Target: CinA C-terminal domain-containing protein, from Bacteria.

Target sequence: MTDKAGLLNSSVVELYSLLHGCGYTFSVAESCTGGGLGAALTSVPGSSRYFKGGVIAYSDEVKRDVLGIPAGLLAQYGAVSEQTAREMSQQVRLLFHSDIGISITGIAGPDGGTSEKPVGLVFISITTPQETVVEECRFGGSREEIRVRSIDRAIVMTVDLLQAL

Starting binder, an 81-residue minibinder: RSEYKNFVEYLADAWRDGDAEITREDVIEQLEEVLELFIEDGGVDEKEKEEIREIIYELRNVSSDEELEALMEKIKEFLDQ

The two are predicted to dock like this:
């Protein structure tokens, strides 16, 4: 890894500023990012005040058996879909009893894409007590660039939702 | 820049109330990073940049918890301008 894990950026500063102000806790459900979101957000000292934990739901089995994603939903829409991302963020929030659930599922590559779901397709979902939002993203670049961009976007989406409160 | 001030408030509170694993050195490192980000994120003139560099120098020379506490208050006051 050429970049330091947990390098502070303005989105992380803003996220923790907002969390400090409102007291919300959060949890993460990651697939293609493999734990990178959790690593980025726990690089800040004292993050345990707000970070409850997460699941690296890298397989459909874990999505089904740990997060409780309905098997029918996975069969119908696949693991990389708006419907699955939404359920992942909602279920991780419930599982960890956090105020916020953040989910990422997608295809980081270099393999695993299809014409219908290409490499770089990523769904990100944020669930708060007020709402759930899902964003369909199309990132370019290498496997690592797609993973980093997914993480950065998830943090920005969370900041945007918390600012709107 | 209220978000930077609030982040320093968070860090101070977390250090004060945190588990035994948050060290003075962890706080110093994070404060240096946030101050460097503040320079990059914008709006600071050359005088402000020099003030921030002086604060970073002071952070590197902190030798007690009392010195760090005082310096965090100085940083918060600077960011509150």
């Amino acid at each position: 890894m050429t970049d330091k894990a947990g390098l502070l950026n303005s989105s992380v500063v803003e996220l923790y500023s907002l969390l400090h102000g409102c007291g919300y806790t959060f949890s993460v459900a990651e697939s293609c990012t493999g734990g990178g979101l959790g690593a980025a957000l726990t690089s800040v000292p004292g993050s345990s005040r707000y970070f409850k934990g997460g699941v690296i739901a890298y397989s459909d089995e874990v999505k089904r058996d740990v997060l409780g994603i309905p098997a029918g939903l996975l069969a119908q829409y696949g693991a990389v879909s708006e419907q699955t991302a939404r359920e992942m963020s909602q279920q991780v929030r419930l599982l960890f009893h956090s105020d916020i659930g953040i989910s990422i599922t997608g295809i980081a590559g270099p393999d695993g894409g299809t014409s219908e779901k290409p490499v770089g397709l990523v769904f990100i979902s944020i669930t708060t007590p007020q709402e759930t939002v899902v964003e369909e993203c199309r990132f370019g670049g290498s496997r690592e660039e797609i993973r980093v961009r997914s993480i950065d976007r998830a943090i920005v989406m969370t900041v945007d939702l918390l600012q709107a409160l | 820049r209220s978000e930077y001030k609030n982040f320093v408030e968070y860090l101070a509170d977390a250090w004060r109330d945190g588990d035994a694993e948050i060290t003075r050195e962890d706080v110093i490192e994070q404060l240096e990073e946030v101050l460097e980000l503040f320079i990059e994120d914008g709006g600071v003139d050359e005088k402000e940049k020099e003030e921030i560099r002086e604060i970073i120098y002071e952070l590197r020379n902190v030798s007690s918890d009392e010195e760090l506490e005082a310096l965090m208050e100085k940083i918060k006051e600077f960011l509150d301008q």

The structures and the changes in binding reported here were all computed, by a model that scored predicted interfaces, and none was measured.

## Candidate 1: p.Asn6Val and p.Ala20Asp

In the p.Asn6Val and p.Ala20Asp variant, the bond with the target was predicted to be stronger than in the incumbent, here the starting binder. Asn6, on the binder's first helix, had hydrogen-bonded to target Ser17 and lain against it. Val6 gave up that bond but covered both Ser17 and His20 of the target. Ala20, in the loop after the helix, had made no lasting contact, whereas Asp20 hydrogen-bonded to the Ser48 side chain and to the backbone of Gly46, Ser47 and Ser48. An acidic side chain probably suited the polar groups there. The two gains could not be separated, and both replacements were carried forward.

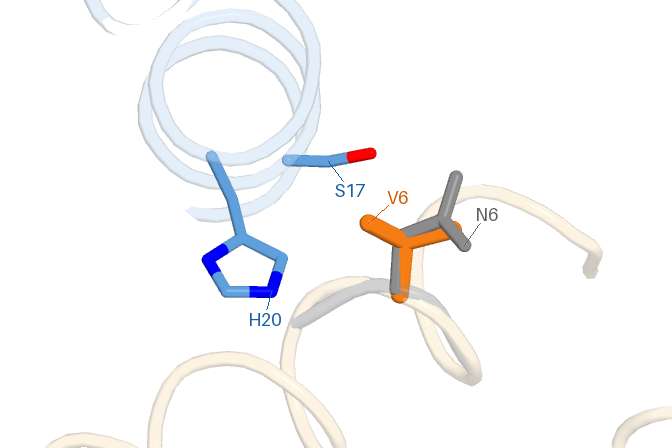
p.Asn6Val near target Ser17 and His20, with the old side chain in gray, the new one in orange and the target's residues in blue. In every panel, a dashed line is a polar contact in that particular model; a bond that most other predictions lack is treated as absent in the text.

## Candidate 2: p.Ile22Leu and p.Glu33Phe

Versus the incumbent, p.Ile22Leu with p.Glu33Phe was predicted to bind far worse. Ile22, in the binder's loop, had rested on target Pro45 and Gly46; Leu22 kept only Pro45. Glu33, on the second helix, had merely grazed target Leu7 and Leu8, while Phe33 pressed against Lys4 and Leu8. Asp20 also lost its hydrogen bond to the backbone of Ser48. Phe33 gained contact without any predicted benefit, and the contacts did not explain so large a loss. The incumbent was unchanged.

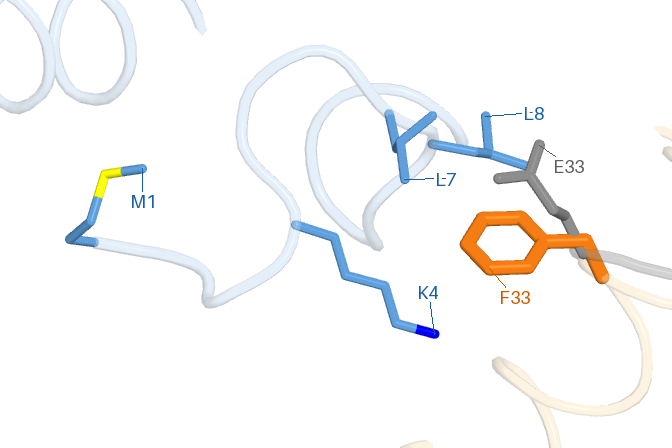
p.Glu33Phe near target Met1, Lys4, Leu7 and Leu8.

## Candidate 3: p.Tyr4Arg and p.Glu36Gln

Entry type: variant. Change: p.Tyr4Arg and p.Glu36Gln. Verdict: predicted to be strongly destabilizing for binding. Tyr4, near the start of the binder's first helix, had packed on target Val13. Arg4 left that valine and hydrogen-bonded to target Ser10 instead. Residue 36, on the second helix, had no steady target contact in either form. New hydrogen bonds from the Glu3 backbone to Ser17 and from Asp41 to Ser10 did not compensate, and Leu11 came away from Pro45. A charged side chain was probably a poor substitute for an aromatic one beside a valine. Neither replacement was kept.

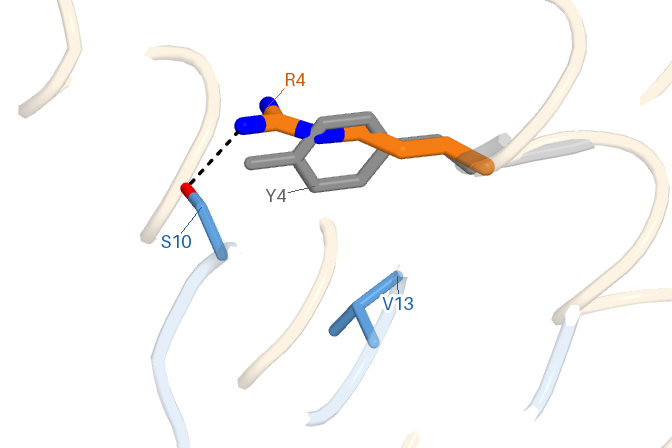
p.Tyr4Arg near target Ser10 and Val13.

## Candidate 4: p.Val6Tyr and p.Leu11Val

In the p.Val6Tyr and p.Leu11Val variant, the bond with the target was predicted to be much weaker than in the incumbent. Both positions lie on the binder's first helix. Val6 had covered target Ser17 and His20, but the larger Tyr6 touched only Ser17. Leu11 had reached target Pro45, and the shorter Val11 made no steady contact. The likeliest reading is a mismatch of size at both places, too much at 6 and too little at 11, although the pair was never split. Val6 and Leu11 stayed.

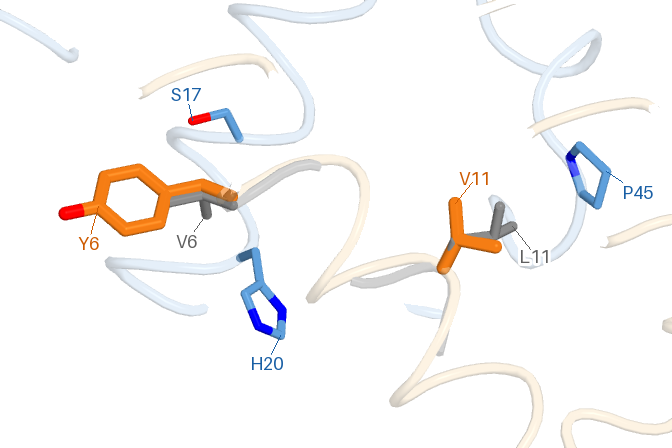
p.Val6Tyr and p.Leu11Val near target Ser17, His20 and Pro45.

## Candidate 5: p.Tyr4Met and p.Glu36Met

Versus the incumbent, p.Tyr4Met with p.Glu36Met was predicted to bind worse. The packing of Tyr4 on target Val13 shrank to a light touch from Met4, even though methionine is also hydrophobic. Residue 36 again had no steady contact with the target, before or after. The Glu3 backbone gained a hydrogen bond to target Ser17. Loss of the aromatic ring may have cost contact with Val13, but a contribution from Met36 could not be excluded. The incumbent stood.

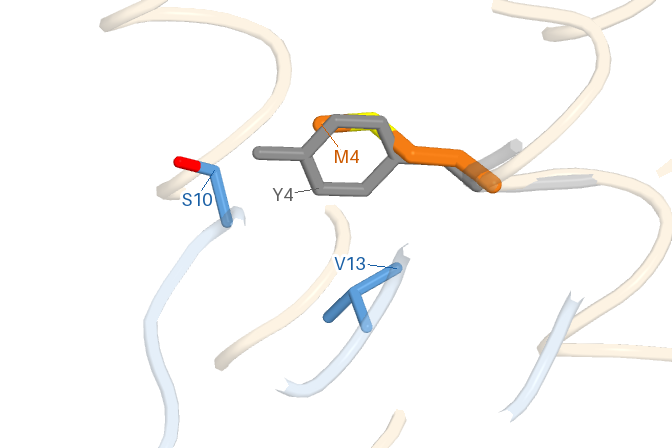
p.Tyr4Met near target Ser10 and Val13.

## Candidate 6: p.Tyr10Phe and p.Glu33Gln

Entry type: variant. Change: p.Tyr10Phe and p.Glu33Gln. Verdict: predicted to be stabilizing for binding. Tyr10, on the binder's first helix, had packed among target Tyr16, His20, Val44, Gly46, Arg49 and Tyr50, and had hydrogen-bonded to the backbone of Pro45, Gly46 and Ser47. Phe10 kept all the packing and lost those bonds. Residue 33 remained at the margin, grazing target Gly6 and Leu8 as glutamine. Ala14 and Asp19 now packed on Arg49, while Asp20 lost its bond to the Ser48 backbone. Phenylalanine has no hydroxyl to satisfy, which may have suited this mostly buried-looking contact. Both replacements joined the incumbent, though their shares of the gain were unknown.

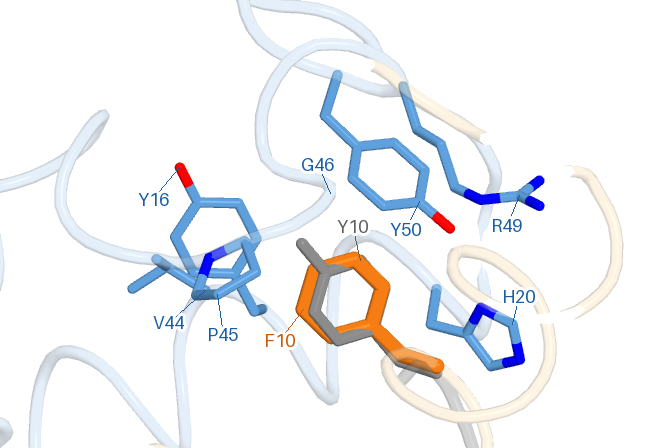
p.Tyr10Phe near target Tyr16, His20, Val44, Pro45, Gly46, Arg49 and Tyr50.

## Candidate 7: p.Glu3Pro and p.Asp19Glu

In the p.Glu3Pro and p.Asp19Glu variant, the bond with the target was predicted to be about as strong as in the incumbent. At the start of the binder's first helix, Glu3 had brushed target Val13 and Ser17; Pro3 lay against Glu14. In the loop, Asp19 had packed on target Arg49 and formed a salt bridge with it. Glu19 kept the salt bridge and added a hydrogen bond to Ser48, while Asp20 regained bonds to the backbone of Gly46, Ser47 and Ser48. Ala14 lost its packing on Arg49. The preserved negative charge at 19 probably helped hold binding level. Neither replacement was carried forward.

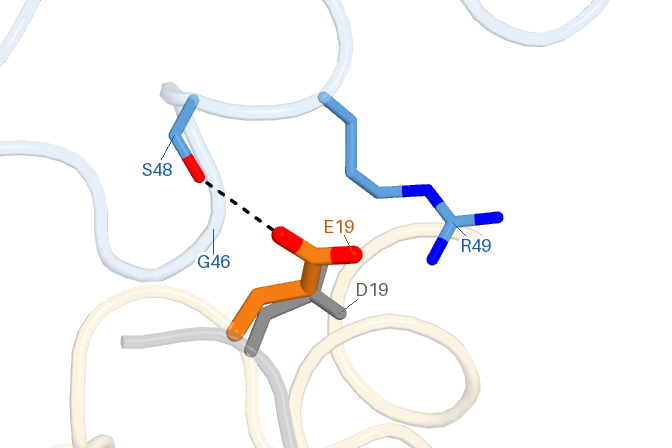
p.Asp19Glu near target Gly46, Ser48 and Arg49.

## Candidate 8: p.Glu3Pro and p.Phe7Leu

Versus the incumbent, p.Glu3Pro with p.Phe7Leu was predicted to bind worse. Phe7, on the binder's first helix, had packed against target Leu8, Val13, Tyr16 and Val44; Leu7 kept only Val13. Pro3 again sat against Glu14. Asp13 also lost both its hydrogen bond to target His20 and its packing there. Leucine is smaller than phenylalanine and probably could not cover the same hydrophobic surface. Pro3 had been roughly neutral in the previous pair, which pointed toward position 7 without proving it. Phe7 was retained.

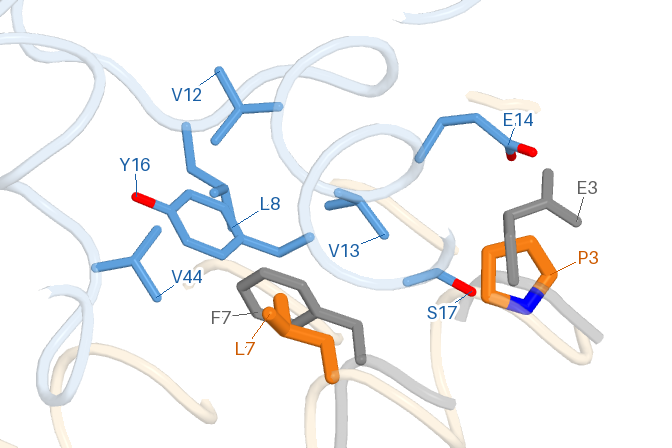
p.Phe7Leu and p.Glu3Pro near target Leu8, Val12, Val13, Glu14, Tyr16, Ser17 and Val44.

## Candidate 9: p.Glu9Tyr and p.Ala14Gly

Entry type: variant. Change: p.Glu9Tyr and p.Ala14Gly. Verdict: predicted to be strongly destabilizing for binding. Both residues belong to the binder's first helix. At position 9, glutamate and tyrosine alike only skimmed target His20. Ala14 had packed on target Arg49, and Gly14 scarcely met it. Phe10 and Asp19 lost their packing on the same arginine. Glycine has no side chain to offer and tends to loosen helices, which may have contributed. The incumbent was unchanged.

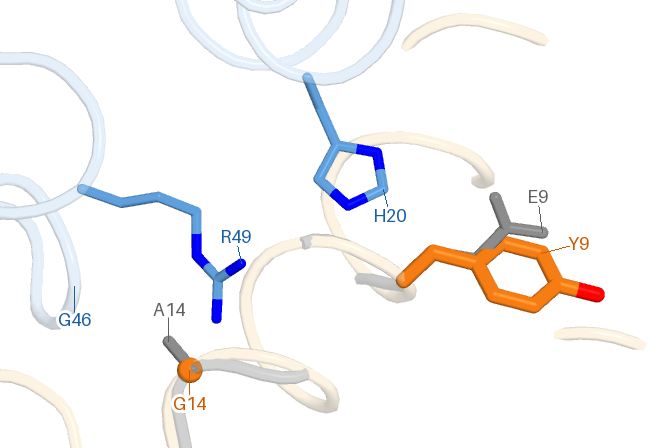
p.Ala14Gly and p.Glu9Tyr near target His20, Gly46 and Arg49.

## Candidate 10: p.Glu9Met and p.Leu37Glu

In the p.Glu9Met and p.Leu37Glu variant, the bond with the target was predicted to be weaker than in the incumbent. Leu37, on the binder's second helix, had packed on target Leu8, Asn9 and Ser10. Glu37 lost Leu8, kept the other two and hydrogen-bonded to the Ser10 backbone. Met9, like Glu9, made only slight contact with His20, and Asp13 stopped packing on that histidine. A charged side chain was probably less suited than leucine to lying near target Leu8. Both replacements were dropped.

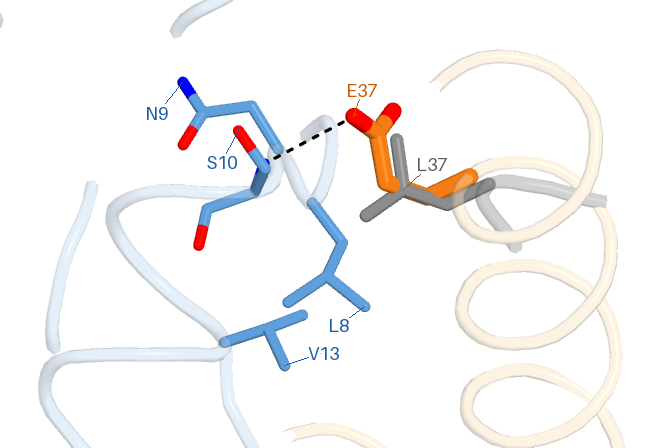
p.Leu37Glu near target Leu8, Asn9, Ser10 and Val13.

## Candidate 11: p.Phe10Lys and p.Asp20Lys

Versus the incumbent, p.Phe10Lys with p.Asp20Lys was predicted to bind far worse. Phe10 had packed among target Tyr16, His20, Val44, Gly46, Arg49 and Tyr50, and Asp20 had hydrogen-bonded to Ser48. For the double variant the model could not place the binder reliably, so no new contacts could be read. Two positive charges in place of an aromatic ring and an acid, close to target Arg49, were a plausible cause. The incumbent remained in place.

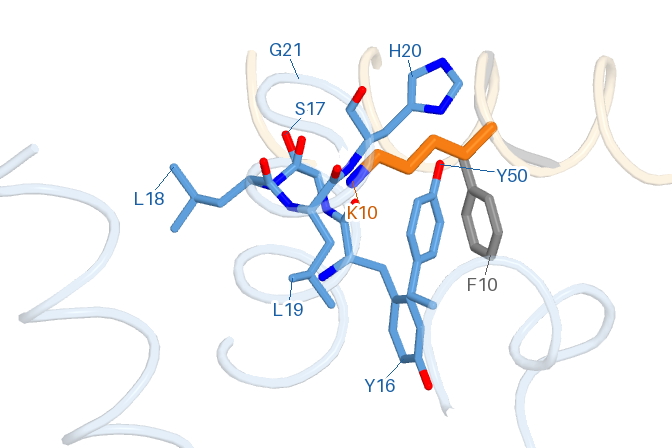
p.Phe10Lys, with the variant laid onto the earlier design's pose, near target Tyr16, Ser17, Leu18, Leu19, His20, Gly21 and Tyr50.

## Candidate 12: p.Ala14Gln and p.Asp20Thr

Entry type: variant. Change: p.Ala14Gln and p.Asp20Thr. Verdict: predicted to be strongly destabilizing for binding. Gln14, on the binder's first helix, kept the packing of Ala14 on target Arg49 and added Gly46. In the loop, Asp20 had hydrogen-bonded to target Ser48, which Thr20 only grazed. Around Arg49, Phe10 lost its packing, Asp17 its salt bridge and Asp13 a backbone hydrogen bond. The bulkier Gln14 may have disturbed these neighbors, but the loss of the acid at 20 was not tested alone. Ala14 and Asp20 stayed.

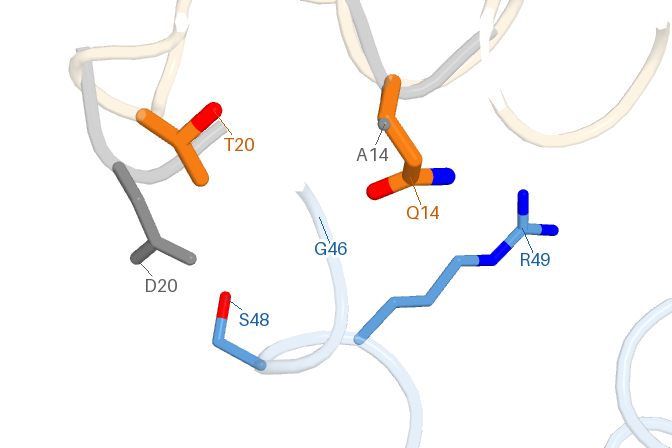
p.Ala14Gln and p.Asp20Thr near target Gly46, Ser48 and Arg49.

## Candidate 13: p.Leu37Ile and p.Asp41Glu

In the p.Leu37Ile and p.Asp41Glu variant, the bond with the target was predicted to be about as strong as in the incumbent. Both positions are on the binder's second helix. Ile37 packed on target Leu8, Asn9 and Ser10 just as Leu37 had. Asp41 had only touched Ser10, while Glu41 hydrogen-bonded to it; the Glu3 backbone also bonded to Ser17. Leucine and isoleucine are similar in size and hydrophobicity, which fits the level result. The incumbent was not replaced.

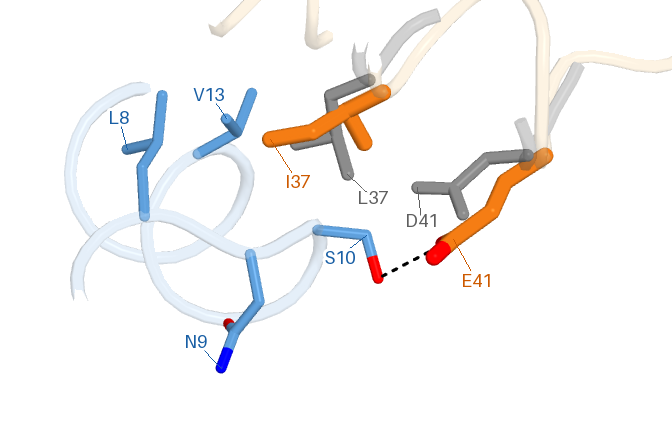
p.Leu37Ile and p.Asp41Glu near target Leu8, Asn9, Ser10 and Val13.

## Candidate 14: p.Tyr4His and p.Gln30His

Versus the incumbent, p.Tyr4His with p.Gln30His was predicted to bind worse. His4 had only slight contact with target Val13, on which Tyr4 had packed. On the second helix, His30 kept Gln30's contact with target Pro45 and added Leu8. Gln33 also packed on Leu7, and Asp41 hydrogen-bonded to Ser10. Histidine is smaller and more polar than tyrosine, so the weakened contact at Val13 was a likely factor, though His30 might have contributed. Neither replacement was kept.

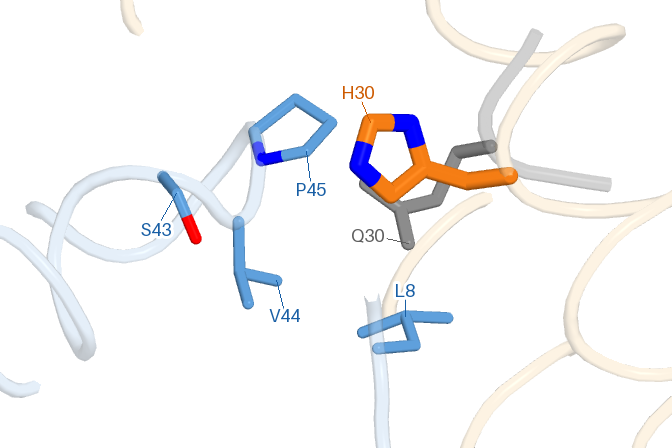
p.Gln30His near target Leu8, Ser43, Val44 and Pro45.

## Candidate 15: p.Ala14Asn and p.Asp19Pro

Entry type: variant. Change: p.Ala14Asn and p.Asp19Pro. Verdict: predicted to be strongly destabilizing for binding. Asn14 still packed on target Arg49, as Ala14 had. Asp19 had packed on and formed a salt bridge with that arginine; Pro19 lay against Ser48 instead. Phe10 lost its packing on Arg49, and Asp13 its backbone hydrogen bond to it. Gln30 gained contact with Leu8. Proline carries no charge to pair with arginine, a probable part of the loss. The incumbent was unchanged.

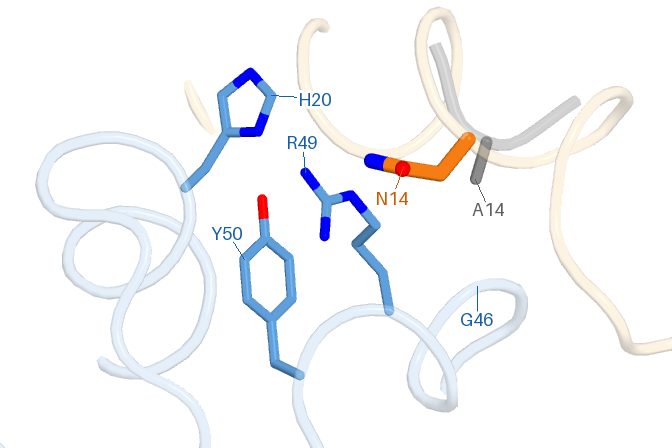
p.Ala14Asn near target His20, Gly46, Arg49 and Tyr50.

## Candidate 16: p.Phe10Tyr and p.Gln30Glu

In the p.Phe10Tyr and p.Gln30Glu variant, the bond with the target was predicted to be weaker than in the incumbent. Tyr10 kept every packing contact of Phe10 and restored the hydrogen bonds to the backbone of target Pro45, Gly46 and Ser47. Glu30 stayed against Pro45. Ala14 and Asp19, however, no longer packed on Arg49. As when Tyr10 was first exchanged, the added hydrogen bonds did not bring stronger predicted binding, perhaps because the hydroxyl's polarity carried its own cost. Glu30 could also have contributed. Phe10 and Gln30 stayed.

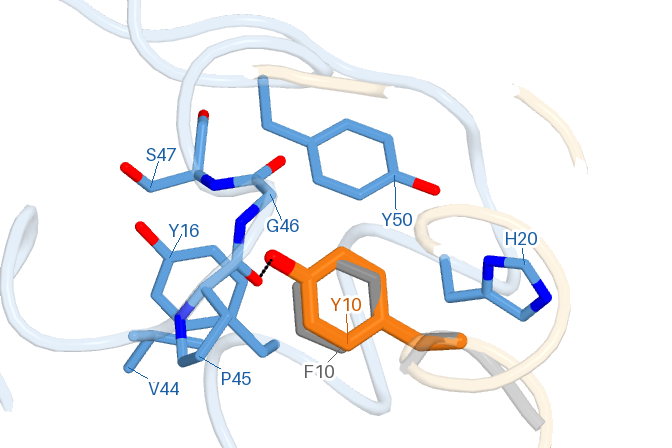
p.Phe10Tyr near target Tyr16, His20, Val44, Pro45, Gly46, Ser47 and Tyr50.

## Candidate 17: p.Phe7Ile and p.Asp41Asn

Versus the incumbent, p.Phe7Ile with p.Asp41Asn was predicted to bind far worse. Ile7 held target Val13 but lost Leu8, Tyr16 and Val44, the same contraction seen with Leu7. Asp13 again lost its hydrogen bond and packing at His20, and Ala14 its packing on Arg49. Asn41 no longer touched Ser10. An aliphatic side chain smaller than phenylalanine probably left part of the hydrophobic surface uncovered. Neither replacement was carried forward.

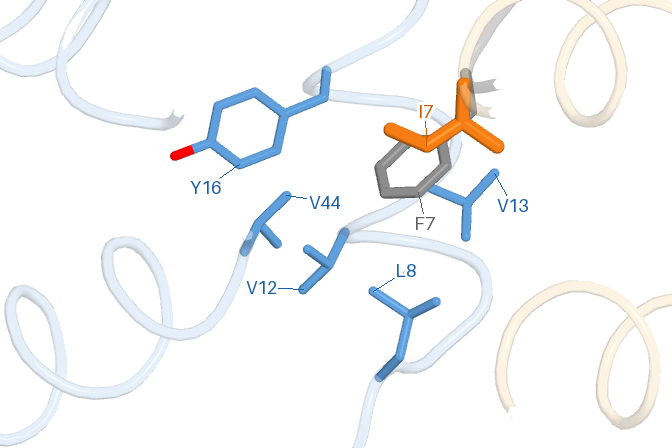
p.Phe7Ile near target Leu8, Val12, Val13, Tyr16 and Val44.

## The final design

The best design was the incumbent from candidate 6, which carried p.Asn6Val, p.Ala20Asp, p.Tyr10Phe and p.Glu33Gln. It was predicted to bind far better than the starting binder.

Final binder sequence: RSEYKVFVEFLADAWRDGDDEITREDVIEQLEQVLELFIEDGGVDEKEKEEIREIIYELRNVSSDEELEALMEKIKEFLDQ

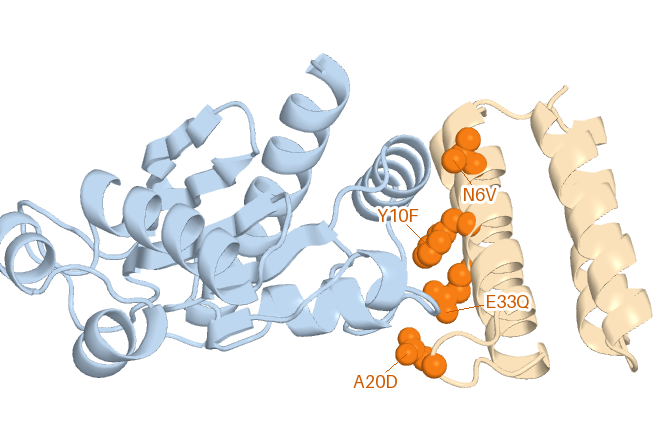
The whole final complex, with the target in pale blue, the binder in pale orange and the side chains that differ from the start as orange spheres.

## What this target wants from a binder

The predictions favored a first helix with an aromatic, hydrophobic face. Phe7 covered target Leu8, Val13, Tyr16 and Val44, and both smaller aliphatic replacements came with losses. Phe10 filled the area around Tyr16, His20, Val44 and Tyr50; tyrosine was weaker in both comparisons, and lysine accompanied a severe loss. Tyr4 was best left alone, since arginine, methionine and histidine all weakened its hold on Val13. Val6 suited Ser17 and His20 better than the polar asparagine or the bulky tyrosine. All these lessons came from paired replacements and keep that doubt.

Near Arg49, the predictions favored a small residue at 14 and acids at 17 and 19. Glycine, glutamine and asparagine at 14 all appeared in much weaker pairs. Glutamate was tolerated at 19, while proline was not favored. Asp20 suited the stretch from Gly46 to Ser48, and its lysine and threonine replacements belonged to poor pairs. On the second helix, position 37 called for an aliphatic side chain, leucine or isoleucine, against Leu8.

The predictions advised against adding charge to the hydrophobic face, shrinking Phe7, or counting a new hydrogen bond as a gain in itself. Contact at the edge was also no guarantee, as Phe33 showed.